A surface built largely of loops poses a problem in polar recognition: its backbone groups and side chains are already well served by water, and a binder must make up for the water it displaces. The site considered here, on a phospholipase D-like protein from Exiguobacterium, combines glycine- and asparagine-rich loops with a few aromatic and basic side chains.

Target sequence: MVLKSRITESESSIVLSVAAGQTIHLIEKCFVHAHPISNGYNYTPTKYITFRQANGGVMNKIYNIDRTFPIEMKSWEKEINQFDIPENIKKELTMYITSRYKDFDFDKAPKYKFYLLRLLCELPNNPHPPSNNAGGWYYDLKDLKESTGVVNTIKKSK

Starting minibinder, 65 residues: MSLREQFLRDPKRFLEEAGLPPEEGEFSPEEVRRVAAALGPDSPAGRLFLRAMEDDDLYDSLFRN

Predicted structure:
């Protein structure tokens, strides 16, 4: 008797994928991501996130989203200091924000949604879409891990 | 005024007048190549357009606000 019917694919999980061609190294350094709270960033909530890099959208790491919170950018320093989070994470948030202001046009909206990240795994197979573009896309975790290169999104944000 | 100057002055309007409404998001590879060629892919305007295709924040900054 084959027992295949008793094994469920419970490990399939949805991964949010965002295009981060300019910011990927800052995200990797600080373990922080942020985007405006605005119409262009309406995402379905997920446990996991990955980032499409420049030059074809390679996704070489998957992160857990440990926590998200909004920050009012006019008062970001006061808000971070009041958060009930470890001091090392406050330092990472501060480094992320100050670097974004220095090197990027970060002050585009009054509020940003911030993501505290923790590395889940690396993807040495270098999965990438057939064609990259801006936008929030969704992948099956198993597809990202098992791809031989090209991987197809299961859906895109509207 | 040149296409490069038109794009740099108002990137959102440039795309709208070219029939590529940026609010819809993703452009086909052919559409991306066409715009890049019109701007000159090695020009500052062309490089900026191509970078925006690979970064959500740059895309939003140039084309949604």
């Amino acid at each position: 008797m084959v027992l295949k019917s008793r094994i469920t694919e419970s490990e399939s999980s949805i991964v949010l994928s965002v295009a981060a061609g300019q910011t990927i190294h800052l995200i990797e350094k600080c373990f922080v991501h942020a985007h405006p709270i605005s119409n262009g960033y309406n995402y379905t909530p997920t446990k996991y996130i990955t980032f499409r890099q420049a030059n074809g959208g390679v996704m070489n790491k998957i992160y857990n989203i440990d926590r998200t919170f909004p920050i009012e950018m006019k008062s970001w320093e006061k808000e971070i200091n009041q958060f009930d989070i470890p001091e090392n994470i406050k330092k990472e948030l501060t480094m992320y924000i100050t670097s974004r202001y220095k090197d990027f046009d970060f002050d585009k909206a009054p509020k940003y949604k911030f993501y505290l990240l923790r590395l889940l795994c690396e993807l040495p197979n270098n999965p990438h879409p057939p064609s990259n573009n801006a936008g929030g896309w969704y992948y099956d975790l198993k597809d990202l891990k098992e791809s031989t290169g090209v991987v197809n999104t299961i859906k895109k944000s509207k | 005024m040149s296409l490069r100057e038109q794009f740099l002055r108002d990137p959102k309007r440039f795309l709208e007048e070219a029939g590529l409404p940026p609010e819809e998001g993703e452009f086909s590879p052919e559409e991306v190549r066409r715009v890049a060629a019109a701007l000159g892919p090695d020009s500052p305007a062309g490089r900026l357009f191509l970078r925006a295709m690979e970064d959500d924040d740059l895309y939003d900054s140039l084309f949604r606000n």

Nothing here is measured, since all structures and effects come from computational prediction. Each mutant is made from the running best and compared with it. Target residues are labelled as such, and all others belong to the binder.

The first mutant is E54R+D60E. E54, in helix 4, pairs its backbone with that of target G21, rests on target A54 and hydrogen-bonds to the backbone of target N55. D60, in helix 5, lies against target Y41. Computed binding goes down sharply, and no reliable pose emerges. Charge reversal at position 54 is the more drastic change and the likelier cause.

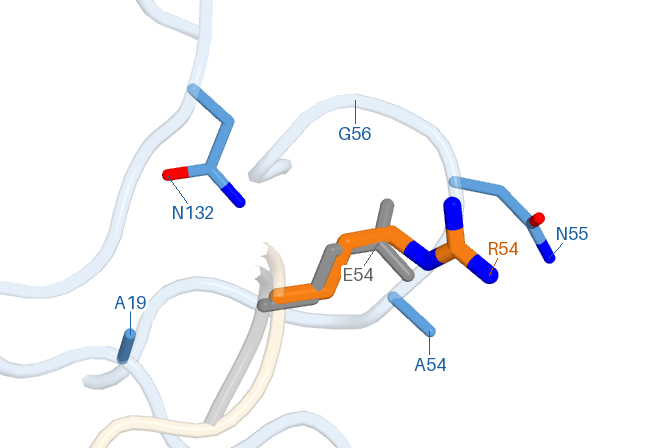
E54R overlaid on the earlier pose, with the old side chain gray, the new one orange, and target A19, A54, N55, G56 and N132 blue. Throughout, dashed lines are the polar contacts of just the one model drawn; the description keeps to bonds found in a majority of the models.

In F27L+R51A, loop residue F27 starts with a backbone hydrogen bond to target N133, while R51 in helix 4 grazes target Q22. The pair is predicted to be beneficial and becomes the running best. L27 and A51 keep those contacts, and E54 gains a hydrogen bond to target N132. The benefit may be indirect, and neither replacement can claim it alone.

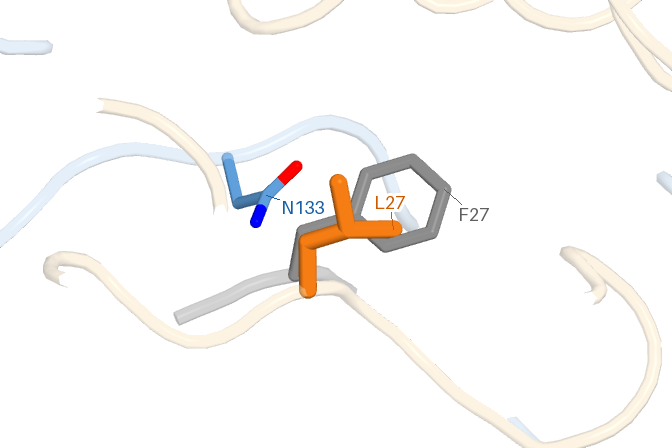
F27L beside target N133.

E26D+E54V alters loop residue E26, which lies against target N133 and forms a salt bridge with target K156, and E54, now bonded to target G21, N55, G56 and N132. The mutant scores far below the running best and cannot be placed with confidence. Aspartate may be too short for the bridge, and valine's side chain cannot hydrogen-bond.

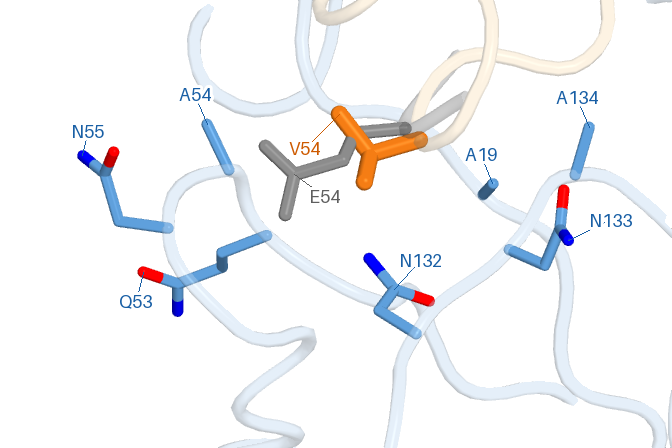
E54V on the earlier pose, near target A54, N55 and N132.

E26Q+D60H changes the partners of target K156 and Y41, respectively. It is computed to be unfavorable. Q26 stays against target N133 and bonds to the backbone of target A134, while H60 touches target G40 and Y41 and bonds to the glycine's backbone. These gains apparently fail to repay the loss of the salt bridge and of E54's bonds to target G56 and N132.

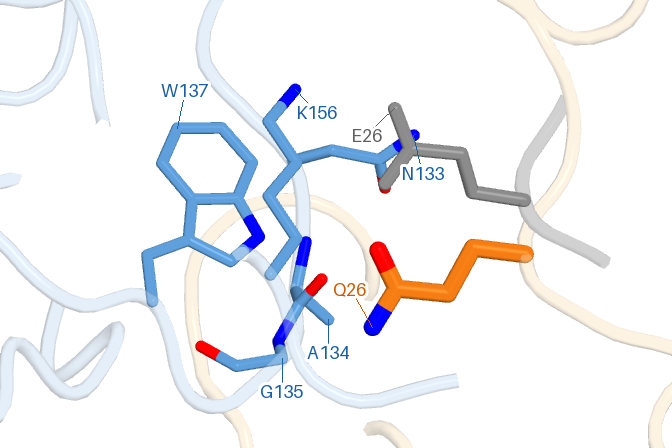
E26Q with target N133, A134 and K156.

D56L+D57A acts at the start of helix 5, where D56 hydrogen-bonds to target A19, G135 and Y41, and D57 bonds to target Y41 and pairs with the charge of target R100. The predicted effect is strongly deleterious, with no dependable pose. Nonpolar side chains probably leave this polar patch unsatisfied.

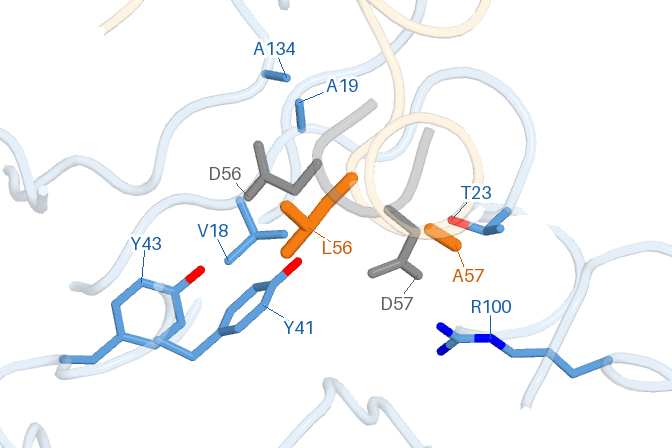
D56L+D57A among target A19, T23, Y41 and R100.

E26T+D55V replaces the glutamate that bridges to target K156, along with loop residue D55, which bonds to the backbone of target G21 and Q22. Computed binding goes down steeply. The pose is uncertain, but threonine cannot supply the charge, and branched valine may fit the loop poorly.

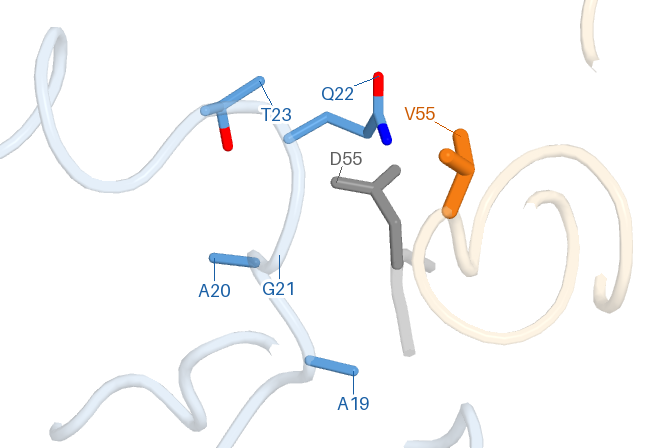
D55V on the earlier pose, beside target G21 and Q22.

E26G+L27Y changes neighbours that both contact target N133, with E26 also reaching target K156. This mutant scores far below the running best. Y27 keeps the backbone bond, but G26 only brushes target N133, and E54 loses its bond to target N132. A missing salt bridge and a looser loop are plausible causes.

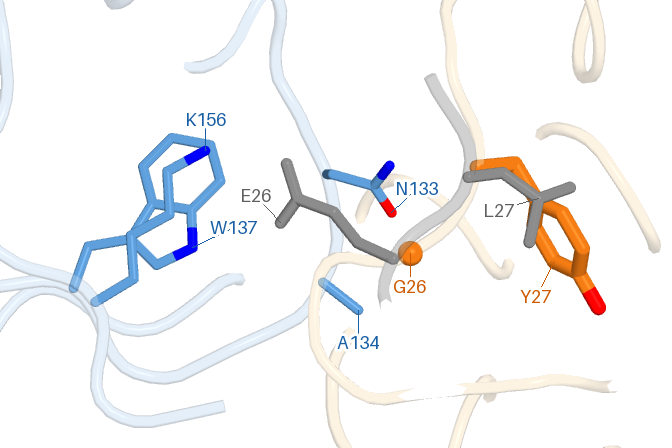
E26G+L27Y with target N133, A134, W137 and K156.

In A52L+E54S, both in helix 4, A52 has only marginal contact with target A134, whereas E54 spans target N55, G56 and N132. The combination is computed to be highly unfavorable and yields no trustworthy pose. Serine probably lacks glutamate's reach, and leucine may add crowding.

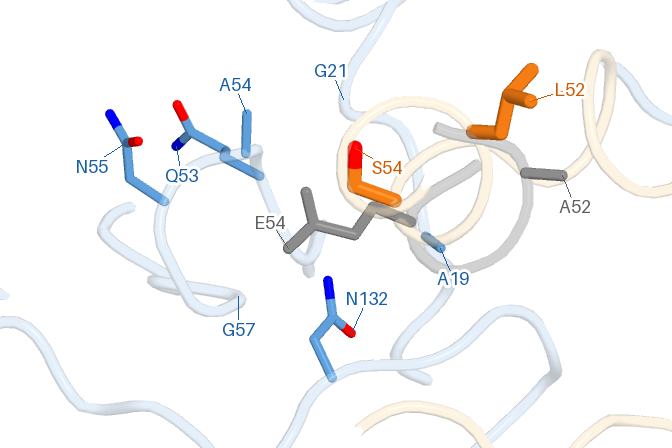
A52L+E54S near target G21, A54, N55 and N132.

D56P+L58A involves D56, whose backbone pairs with that of target A19, and L58, which skims target Q22 from helix 5. Computed binding goes down greatly, leaving the placement unresolved. Proline has neither an amide hydrogen nor a carboxylate, so it is unlikely to reproduce the bonds of D56.

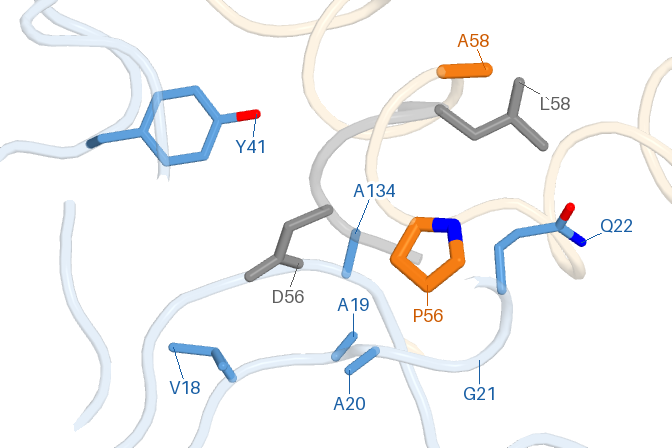
D56P+L58A on the earlier pose, with target A19, Q22 and Y41.

P29T+R64H turns to P29 in helix 3, which rests on target S131, and R64 in the tail, which rests on target G40. It is predicted to be severely deleterious. T29 hydrogen-bonds to target S131, but H64 scarcely reaches target G40 and E54 loses its bond to target N132. Proline's rigidity may be worth more than the new bond.

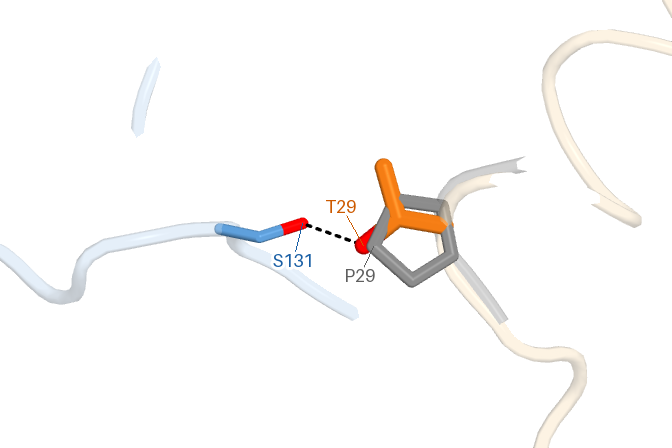
P29T beside target S131.

D55M+D57N replaces the aspartate bonded to target G21 and Q22 and the one engaging target Y41 and R100. The result scores far below the running best, without a convincing pose. Asparagine cannot form the salt bridge, and methionine may be too bulky for the loop.

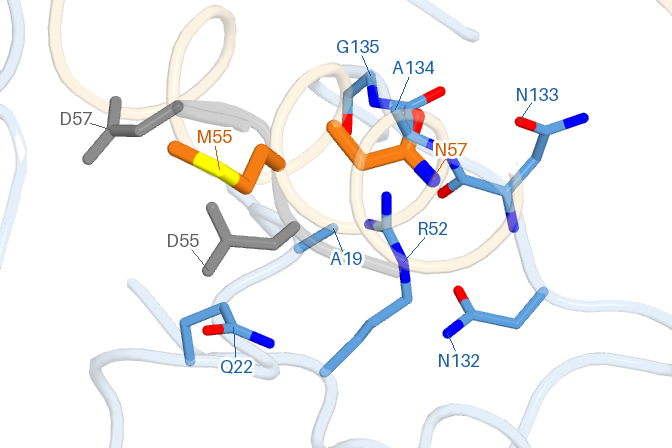
D55M+D57N on the earlier pose, with target A19, Q22, R52 and N132 to G135.

With E26M+P29H, the contacts in question are those of E26 with target N133 and K156 and of P29 with target S131. Computed binding goes down markedly. M26 settles on target A134, and H29 touches and hydrogen-bonds to target S131. The salt bridge and E54's bond to target N132 disappear, which likely outweighs these gains.

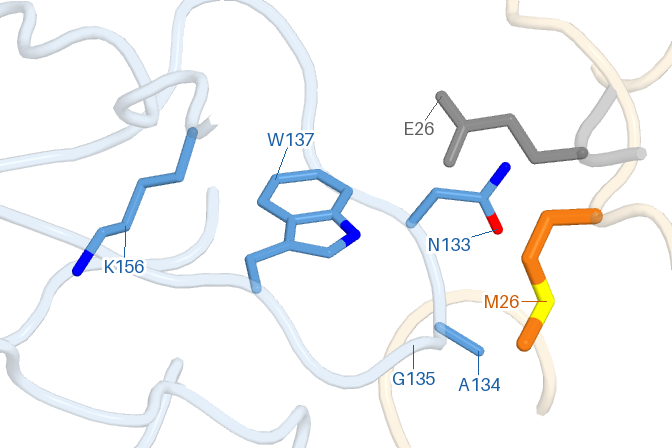
E26M near target N133, A134 and K156.

D55S+N65D changes D55, bonded to the backbone of target G21 and Q22, and the terminal N65, which has no lasting contact. The mutant is computed to be favorable and becomes the running best. S55 nestles against target G21 and Q22 without the old hydrogen bonds, and D65 grazes target K108. D57 trades its bond to target Y41 for one to target T23, and E54 adds close contact with target N132, though D56 loses its bond to target Y41. A smaller residue 55 may let its neighbours reseat, and the terminal charge may also help.

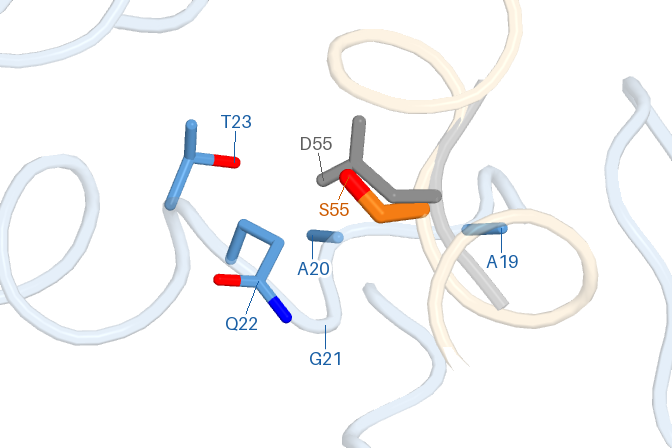
D55S beside target A19 to T23.

E26L+L27V revisits the loop that meets target N133 and K156. The prediction is strongly deleterious. V27 preserves the backbone bond, but L26 makes no stable contact and E54's bond to target N132 is gone. A hydrocarbon seems a poor substitute for a carboxylate facing lysine.

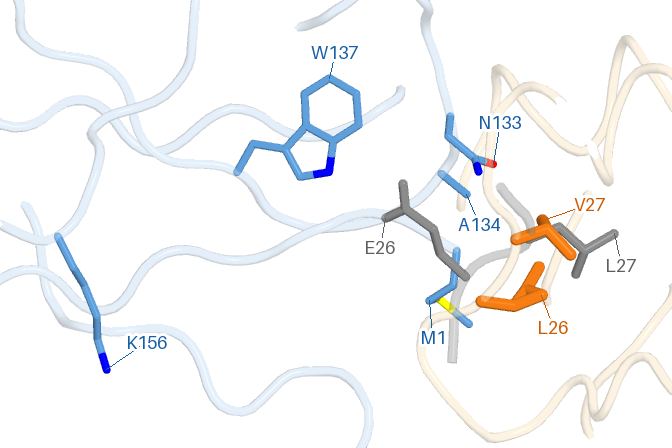
E26L+L27V with target N133, A134, W137 and K156.

In S61P+D65T, S61 of helix 5 lies against target F104, and D65 lightly touches target K108. Computed binding goes down by a wide margin, and no reliable pose is found. Proline probably distorts the helix, although the terminal charge is removed too.

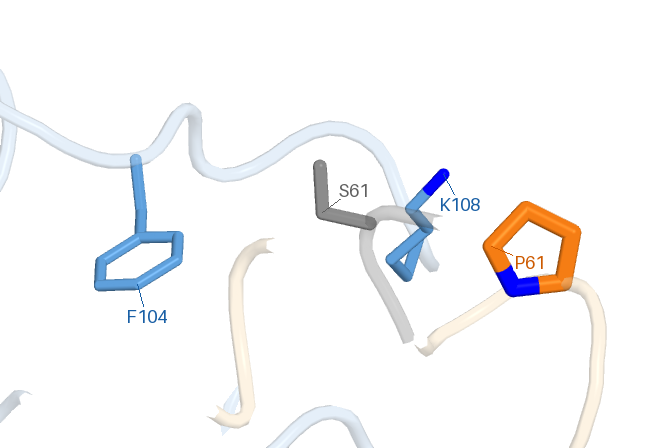
S61P on the earlier pose, near target F104 and K108.

E26G+M53L replaces the partner of target K156 together with M53 of helix 4, whose backbone pairs with that of target A134. It is computed to be very unfavorable, and the pose is uncertain. Leucine could in principle keep a backbone bond, so suspicion falls first on the glycine.

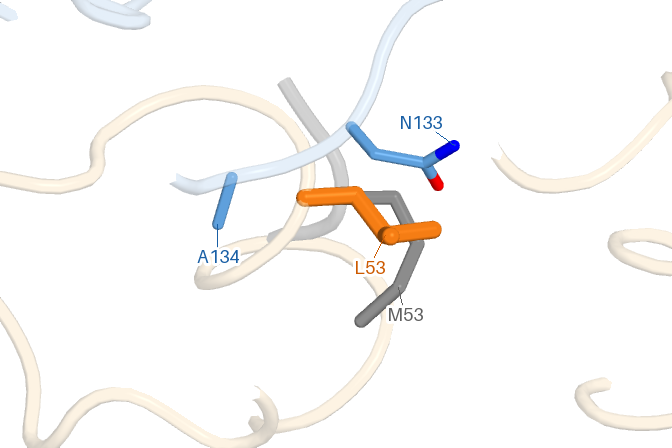
M53L beside target N133 and A134.

L27F+E54A restores the original residue at the backbone link to target N133 and changes the glutamate bonded to target N55, G56 and N132. It scores far below the running best. F27 keeps its link, and binder A54 still contacts target G21 and A54, but the glutamate's side-chain bonds vanish and E26, S55 and D56 also shed contacts. This suggests that the carboxylate helps organize the wider interface.

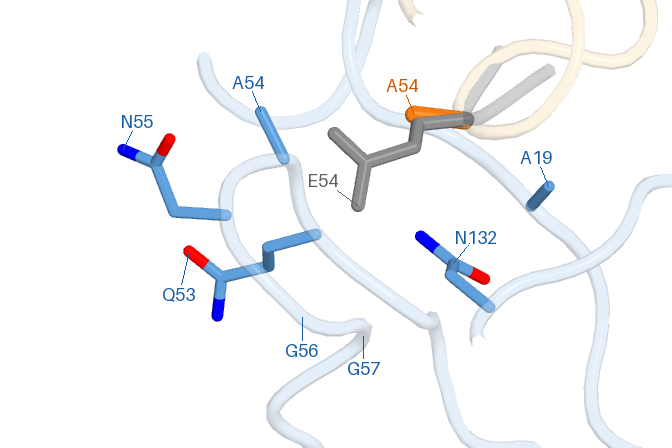
E54A among target A54, N55, G56 and N132.

L27A+A51G shortens L27, linked by its backbone to target N133, and A51, at the fringe of target Q22. The pair is predicted to be highly deleterious. A27 keeps the bond, G51 loses touch, and E54 parts from target N132. The direct contacts explain little, though glycine may destabilize helix 4.

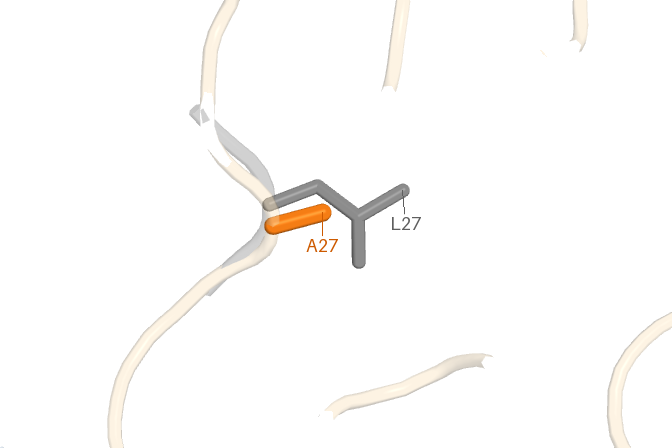
L27A, with no target residue near enough to be drawn.

The best design overall carries F27L+R51A+D55S+N65D. It scores far above the starting design, and its interface is predicted with confidence.

Final sequence: MSLREQFLRDPKRFLEEAGLPPEEGELSPEEVRRVAAALGPDSPAGRLFLAAMESDDLYDSLFRD

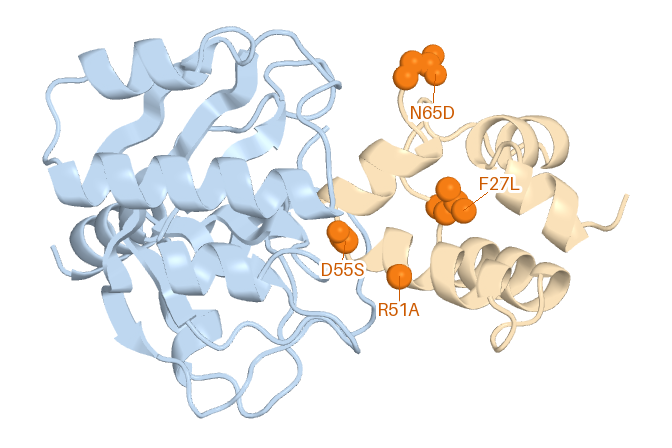
The final complex, with the target pale blue, the binder pale orange and side chains that differ from the start as orange spheres.

For this target, the predictions favor well-placed carboxylates: E26 facing target K156, E54 spanning target N55, G56 and N132, D56 against the backbone of target A19 and G135, and D57 meeting target R100 and T23. Backbone bonds from L27 and M53 hold target N133 and A134, P29 rests on target S131, and L58 to S61 cover target Q22, A134, Y41, K108 and F104.

Around these anchors, the predictions favor leucine at 27, alanine at 51, a small serine at 55 and aspartate at 65, although paired replacements leave each individual contribution uncertain. They argue against neutralizing or shortening the anchoring acids, against hydrophobic bulk at 55, and against introducing proline into helix 5 or glycine into helix 4. New hydrogen bonds at the margins do not rescue computed binding in any mutant that gives up an anchoring carboxylate.